User: What is the target?

Reply: It is the delta subunit of ATP synthase from Exiguobacterium sp. The site is a helical surface mixing hydrophobic, polar and charged side chains.

User: The target sequence is: MNASLAKRYAKALFDLAREQGTLDQVEAEVRLLDEVLHATPELMDLLTNPAVSDSELAQLLKDSFGDMTAIVVNTLLVMVENDRAAEVRALPRYVRELINDYRGIAEGIVTSAYPLSATDLKDVELVFGQKLGKTLQLKNVVDEEVIGGLRVQVGYTTYDDTIETKLTRLERELLNA

The starting 63-residue minibinder is: MLEELYKEYEKAYDKADEKTKKKLEEEHKSVMTRIEELLEEGEYELAEDIIQIEIGNLKFLSQ

How are mutations to this binder judged?

Reply: Every structure and outcome here comes from computational prediction, not measurement.

User: The first trial makes Val31Met in helix 2, with Gln52Trp and Asn57Tyr in helix 3. The start has no reliable pose, so its contacts are unknown. True or false: the variant is predicted to outperform it.

Reply: False, it is predicted to underperform. The larger side chains bring no dependable placement.

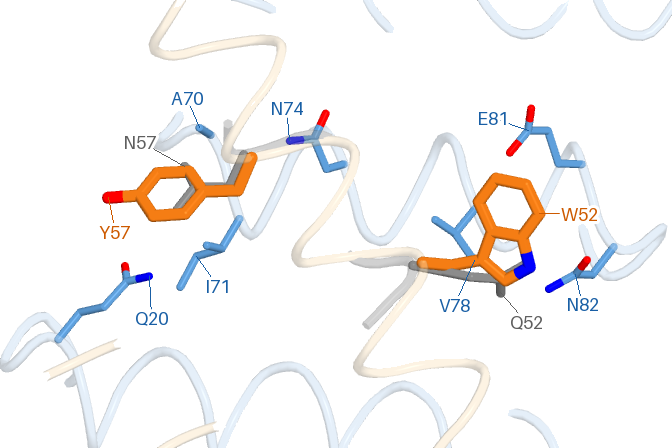
Asn57Tyr and Gln52Trp, old side chains gray and new ones orange, with target Gln20, Ile71 and Asn82 in blue. Throughout, dashed lines are the polar contacts of just the one model drawn; the text follows the consensus of the predictions, so the two can differ.

User: Do Glu45Asn, Asp49Leu and Gln52Leu, all in helix 3, weaken the start's predicted binding?

Reply: Yes, they do. Two negative charges go, but with the pose unresolved, the cause is unclear.

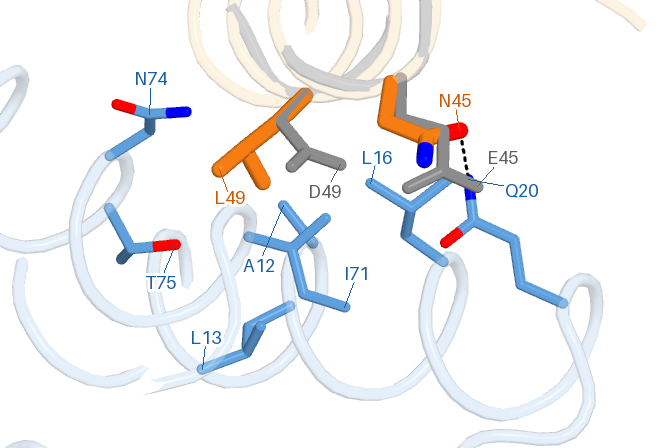
Asp49Leu and Glu45Asn, with the old binder overlaid on the new pose beside target Ala12, Leu16 and Ile71.

User: Do Glu27Tyr in helix 2, Asp49Tyr and Gln52Leu make the start a better binder?

Reply: No, a worse one in the prediction, with no trustworthy contacts to explain why.

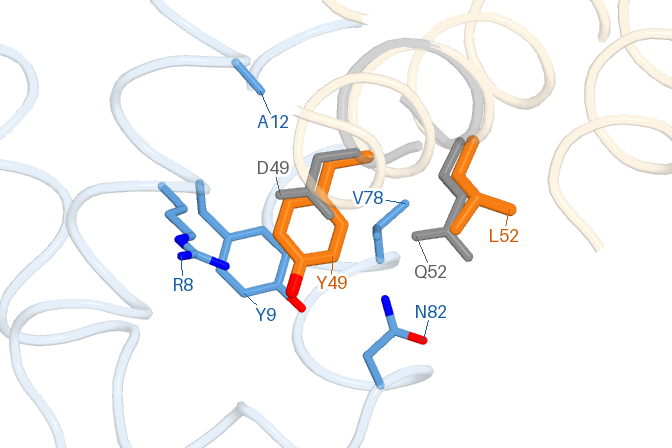
Asp49Tyr and Gln52Leu with target Arg8, Tyr9 and Val78.

User: What is the predicted effect of Glu27Met, Ile53Ala and Asn57Phe on binding?

Reply: Negative. Helix 3 loses bulk at one position and gains a ring at another, and placement stays uncertain.

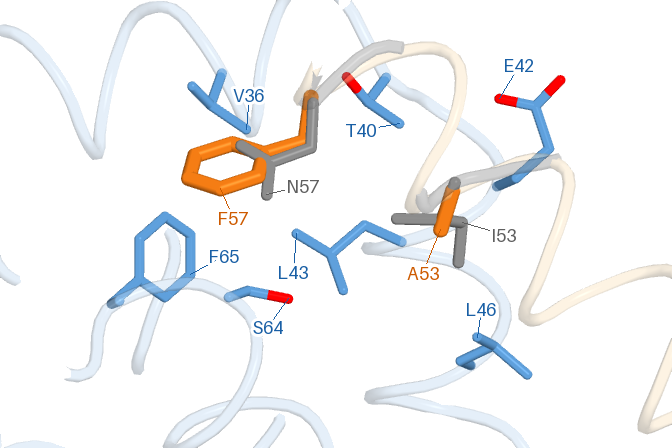
Ile53Ala and Asn57Phe, with the old binder overlaid on the new pose beside target Leu43, Leu46 and Phe65.

User: With Arg34Asp, Glu45Gln and Ile53His, is the binder stronger or weaker than the start?

Reply: Weaker, as modelled. The charge reversal in helix 2 cannot be separated from the other two mutations.

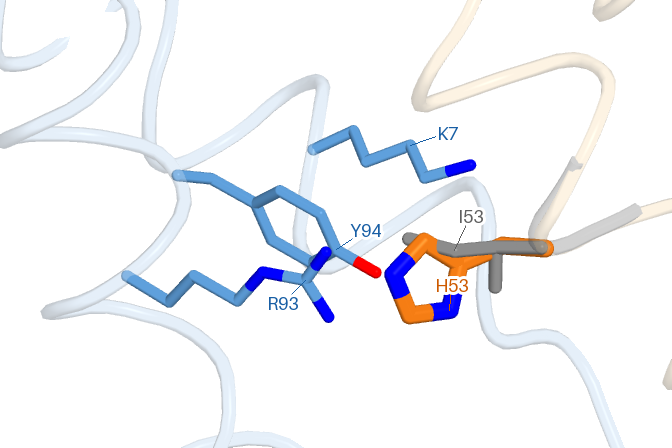
Ile53His, with the old binder overlaid on the new pose beside target Lys7, Arg93 and Tyr94.

User: How do Glu27Met and His28Gln, neighbours in helix 2, affect the bound state?

Reply: It is predicted to be slightly destabilised, again without a settled pose.

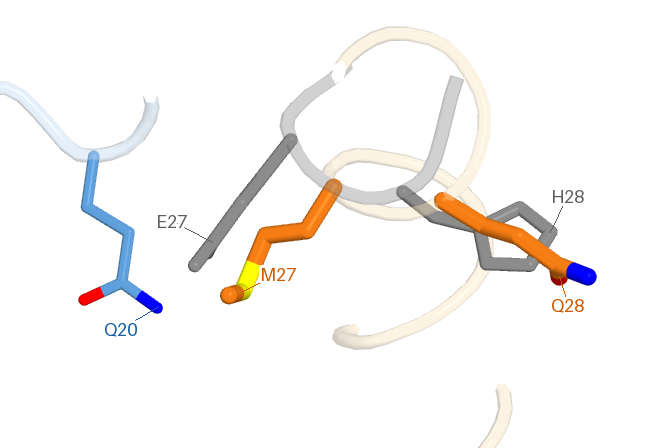
Glu27Met and His28Gln with target Gln20.

User: True or false: Glu27Leu with Arg34Lys would outperform the start.

Reply: False, the two are expected to roughly tie, and the contacts remain unknown.

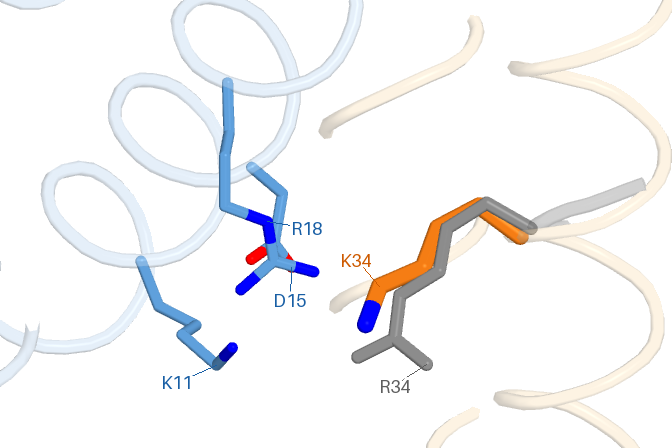
Arg34Lys with target Lys11, Asp15 and Arg18.

User: Does Ala16Leu in a loop, with Thr20Leu and Leu39Ile in helix 2, weaken binding?

Reply: Predicted binding is no weaker, just about equivalent. No clear pose emerges, and the start remains the best design so far.

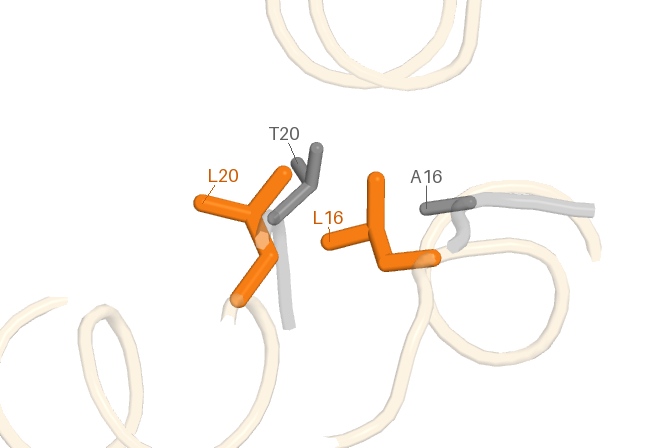
Ala16Leu and Thr20Leu, with no target residue near enough to draw.

User: Do Ser30Arg, Glu45Gln and Asn57Gln make it a better binder?

Reply: Yes, the prediction says they do, and all three carry forward. A defined pose appears: binder Arg30 hydrogen-bonds to the backbone of target Glu19, Gln45 rests against target Arg8, and Gln57 against target Ala70. Longer side chains at 30 and 57 may help span the interface, though no mutation is tested alone.

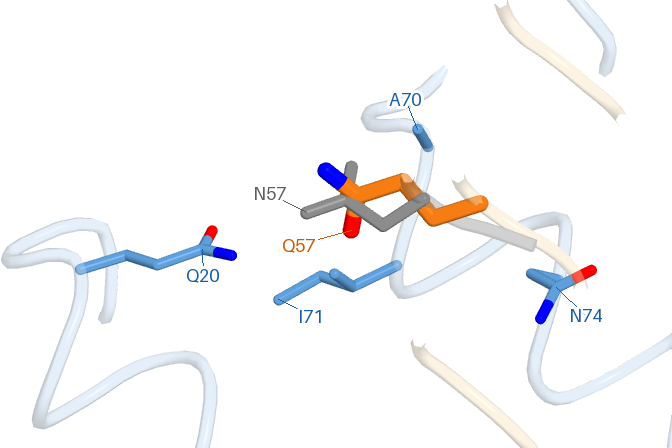
Asn57Gln with target Gln20, Ala70 and Ile71.

User: Next come Arg30Lys, Arg34Lys and Glu54Ile. Binder Arg30 makes that backbone bond, Arg34 forms a salt bridge with target Asp15, and Glu54 touches target Leu16. The predicted effect?

Reply: Negative, and strongly so. The pose becomes uncertain. Lysine keeps the charge but lacks arginine's spread of hydrogen-bond donors, which may matter, though Glu54Ile could also contribute.

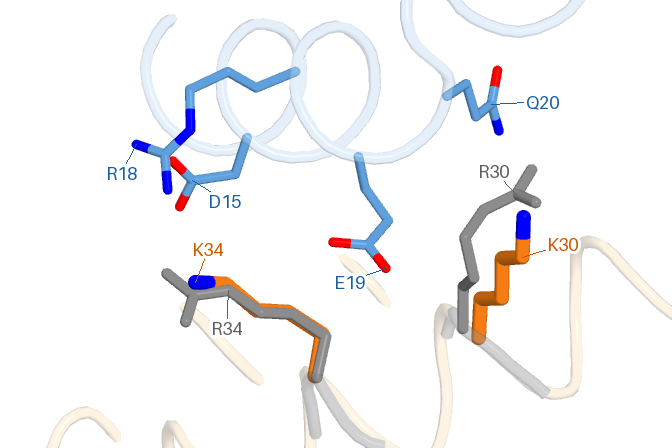
Arg34Lys and Arg30Lys with target Asp15, Arg18 and Glu19.

User: Binder Gln45 touches target Arg8, Ile53 sits among target Ala12, Leu16, Ile71 and Thr75, and Glu54 meets target Leu16. Would Gln45Trp, Ile53Gln and Glu54Thr give a stronger or weaker binder?

Reply: Far weaker by prediction, with no reliable placement. A polar amide in that largely hydrophobic patch is one plausible cause.

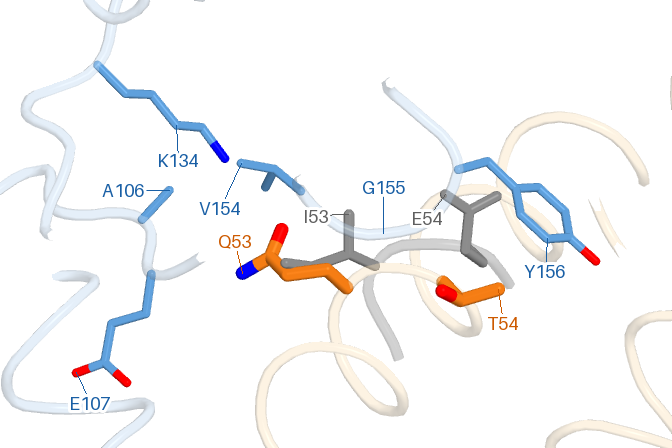
Ile53Gln and Glu54Thr, with the old binder overlaid on the new pose beside target Glu107, Val154 and Tyr156.

User: Binder Gln45 touches target Arg8, while Asp49 salt-bridges to it and touches target Tyr9. How would you characterise the impact of Gln45Glu and Asp49Glu?

Reply: The modelled bound state is greatly destabilised, and the pose is no longer dependable. Glutamates should suit a nearby arginine, so the contacts do not explain this.

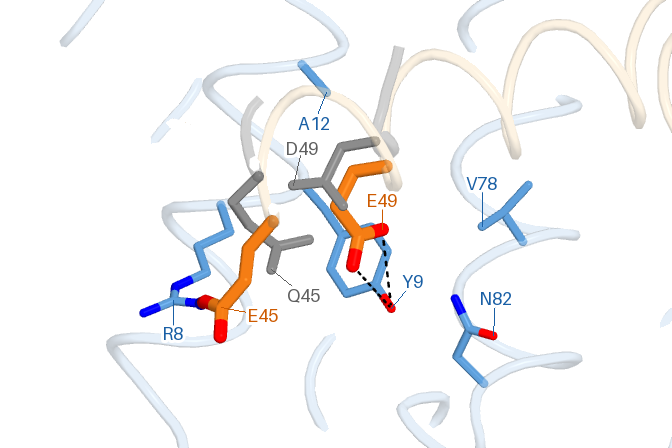
Asp49Glu and Gln45Glu with target Arg8 and Tyr9.

User: Binder Glu54 lies against target Leu16, and Gly56 grazes target Asn74. True or false: Glu54Trp with Gly56Asn would outperform the best design so far.

Reply: False, they are predicted to be about level, so neither mutation is kept. Asn56 packs against target Asn74, while Trp54 only brushes target Gln20. Binder Gln52 gains a hydrogen bond to target Asn82 as binder Glu27 loses one to target Gln20, so gains and losses may cancel.

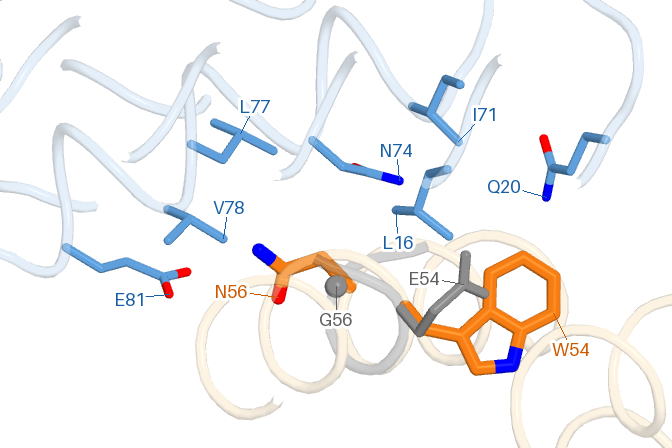
Gly56Asn and Glu54Trp with target Leu16, Gln20 and Asn74.

User: Binder Gln45 and Glu54 still meet target Arg8 and Leu16 respectively, and Ile50 covers target Ala12, Asp15 and Leu16. Do Gln45Glu, Ile50Met and Glu54Val make a weaker binder?

Reply: A stronger one, in fact, as predicted, and all three are kept. The restored Glu45 salt-bridges to target Arg8, while Met50 and Val54 keep their predecessors' partners. Valine plausibly suits target Leu16 better than a charged glutamate does, but the mutations cannot be credited separately.

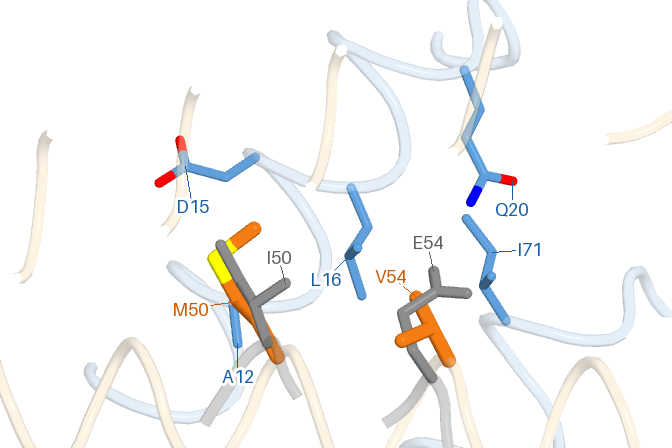
Ile50Met and Glu54Val with target Ala12, Asp15 and Leu16.

User: Binder Asp49 contacts target Arg8 and Tyr9, and Phe60 lies on target Ala70 and Val73. Do Asp49Glu and Phe60Met make a better binder?

Reply: Yes, predicted binding improves, and both stay. Glu49 keeps the salt bridge, adds packing against target Arg8 and hydrogen-bonds to target Tyr9. Met60 touches the same residues as before. Glutamate's extra reach may help, yet Asp49Glu fares badly in the earlier pairing with Gln45Glu, so any benefit seems to depend on the surrounding sequence.

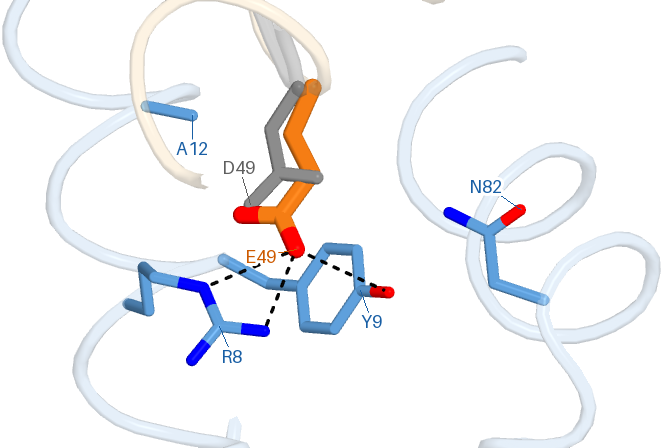
Asp49Glu with target Arg8 and Tyr9.

User: Binder Asp14, in helix 1, has no lasting target contact, His28 skims target Gln20, and Leu38 skims target Asp15. What is the computed effect of Asp14Glu, His28Lys and Leu38Val?

Reply: Positive, so all three carry forward. Neither Glu14 nor Lys28 steadily contacts the target, and Val38 hardly reaches target Asp15. Binder Met60 gains packing against target Asn74, but other contacts are lost, leaving the improvement unexplained.

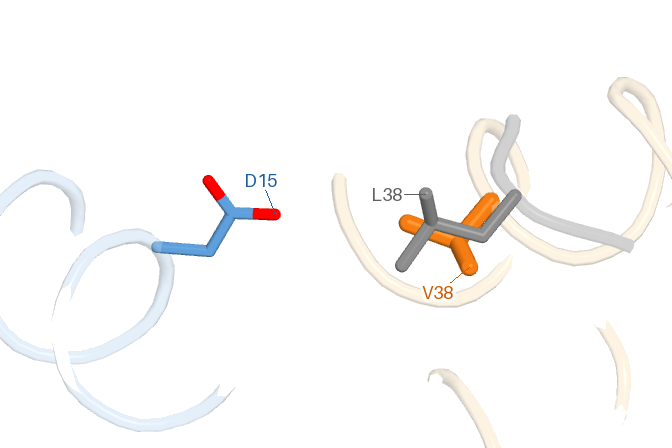
Leu38Val with target Asp15.

User: Binder Val31 lightly touches target Leu16, Glu19 and Gln20. Leu46 rests on target Arg8, Lys11 and Ala12, and Gln57 hydrogen-bonds to target Gln20 beside target Ala70 and Ile71. Would Val31Arg, Leu46Phe and Gln57Tyr leave it stronger or weaker?

Reply: Much weaker in the prediction, with no credible pose. The larger side chains may crowd the interface, and glutamine's hydrogen-bonding amide is gone.

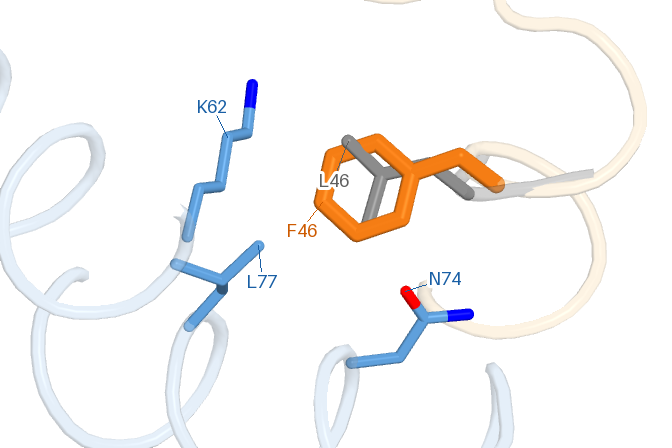
Leu46Phe, with the old binder overlaid on the new pose beside target Lys62, Asn74 and Leu77.

User: Which design is best overall?

Reply: The one carrying Asp14Glu, His28Lys, Ser30Arg, Leu38Val, Asp49Glu, Ile50Met, Glu54Val, Asn57Gln and Phe60Met. Its interface is confidently modelled, and it is predicted to bind far better than the start.

Its sequence is: MLEELYKEYEKAYEKADEKTKKKLEEEKKRVMTRIEEVLEEGEYELAEEMIQIVIGQLKMLSQ

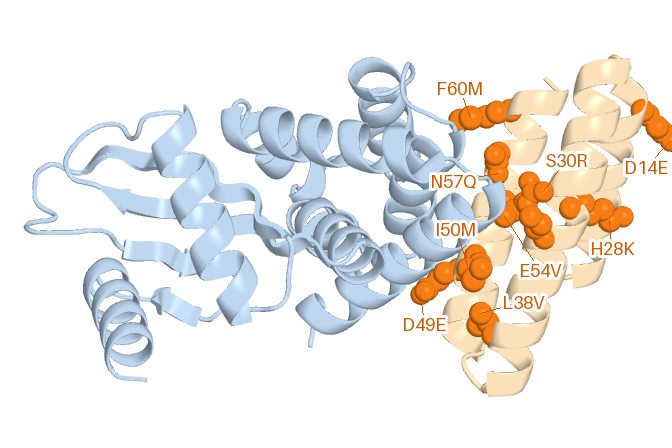
The final complex, target pale blue and binder pale orange, with side chains that differ from the start as orange spheres.

User: What does this target want from a binder?

Reply: The predictions favor a nonpolar, nonaromatic face on helix 3. Binder Leu46, Met50, Ile53 and Val54 together cover target Ala12, Leu16, Ile71 and Val78, and binder Met60 meets target Asn74.

Around that face, they favor long polar side chains. Binder Glu45 and Glu49 pair with target Arg8, and binder Arg34 with target Asp15. Binder Arg30 hydrogen-bonds to the backbone of target Glu19, binder Glu27 and Gln57 to target Gln20, and binder Gln52 to target Asn82.

They disfavor combinations that make binder position 53 small or polar, put aromatic rings at 46 or 57, or swap both arginines for lysine. Every trial changes several residues, so these preferences are inferences about combinations, and a mutation may fare differently among other neighbours.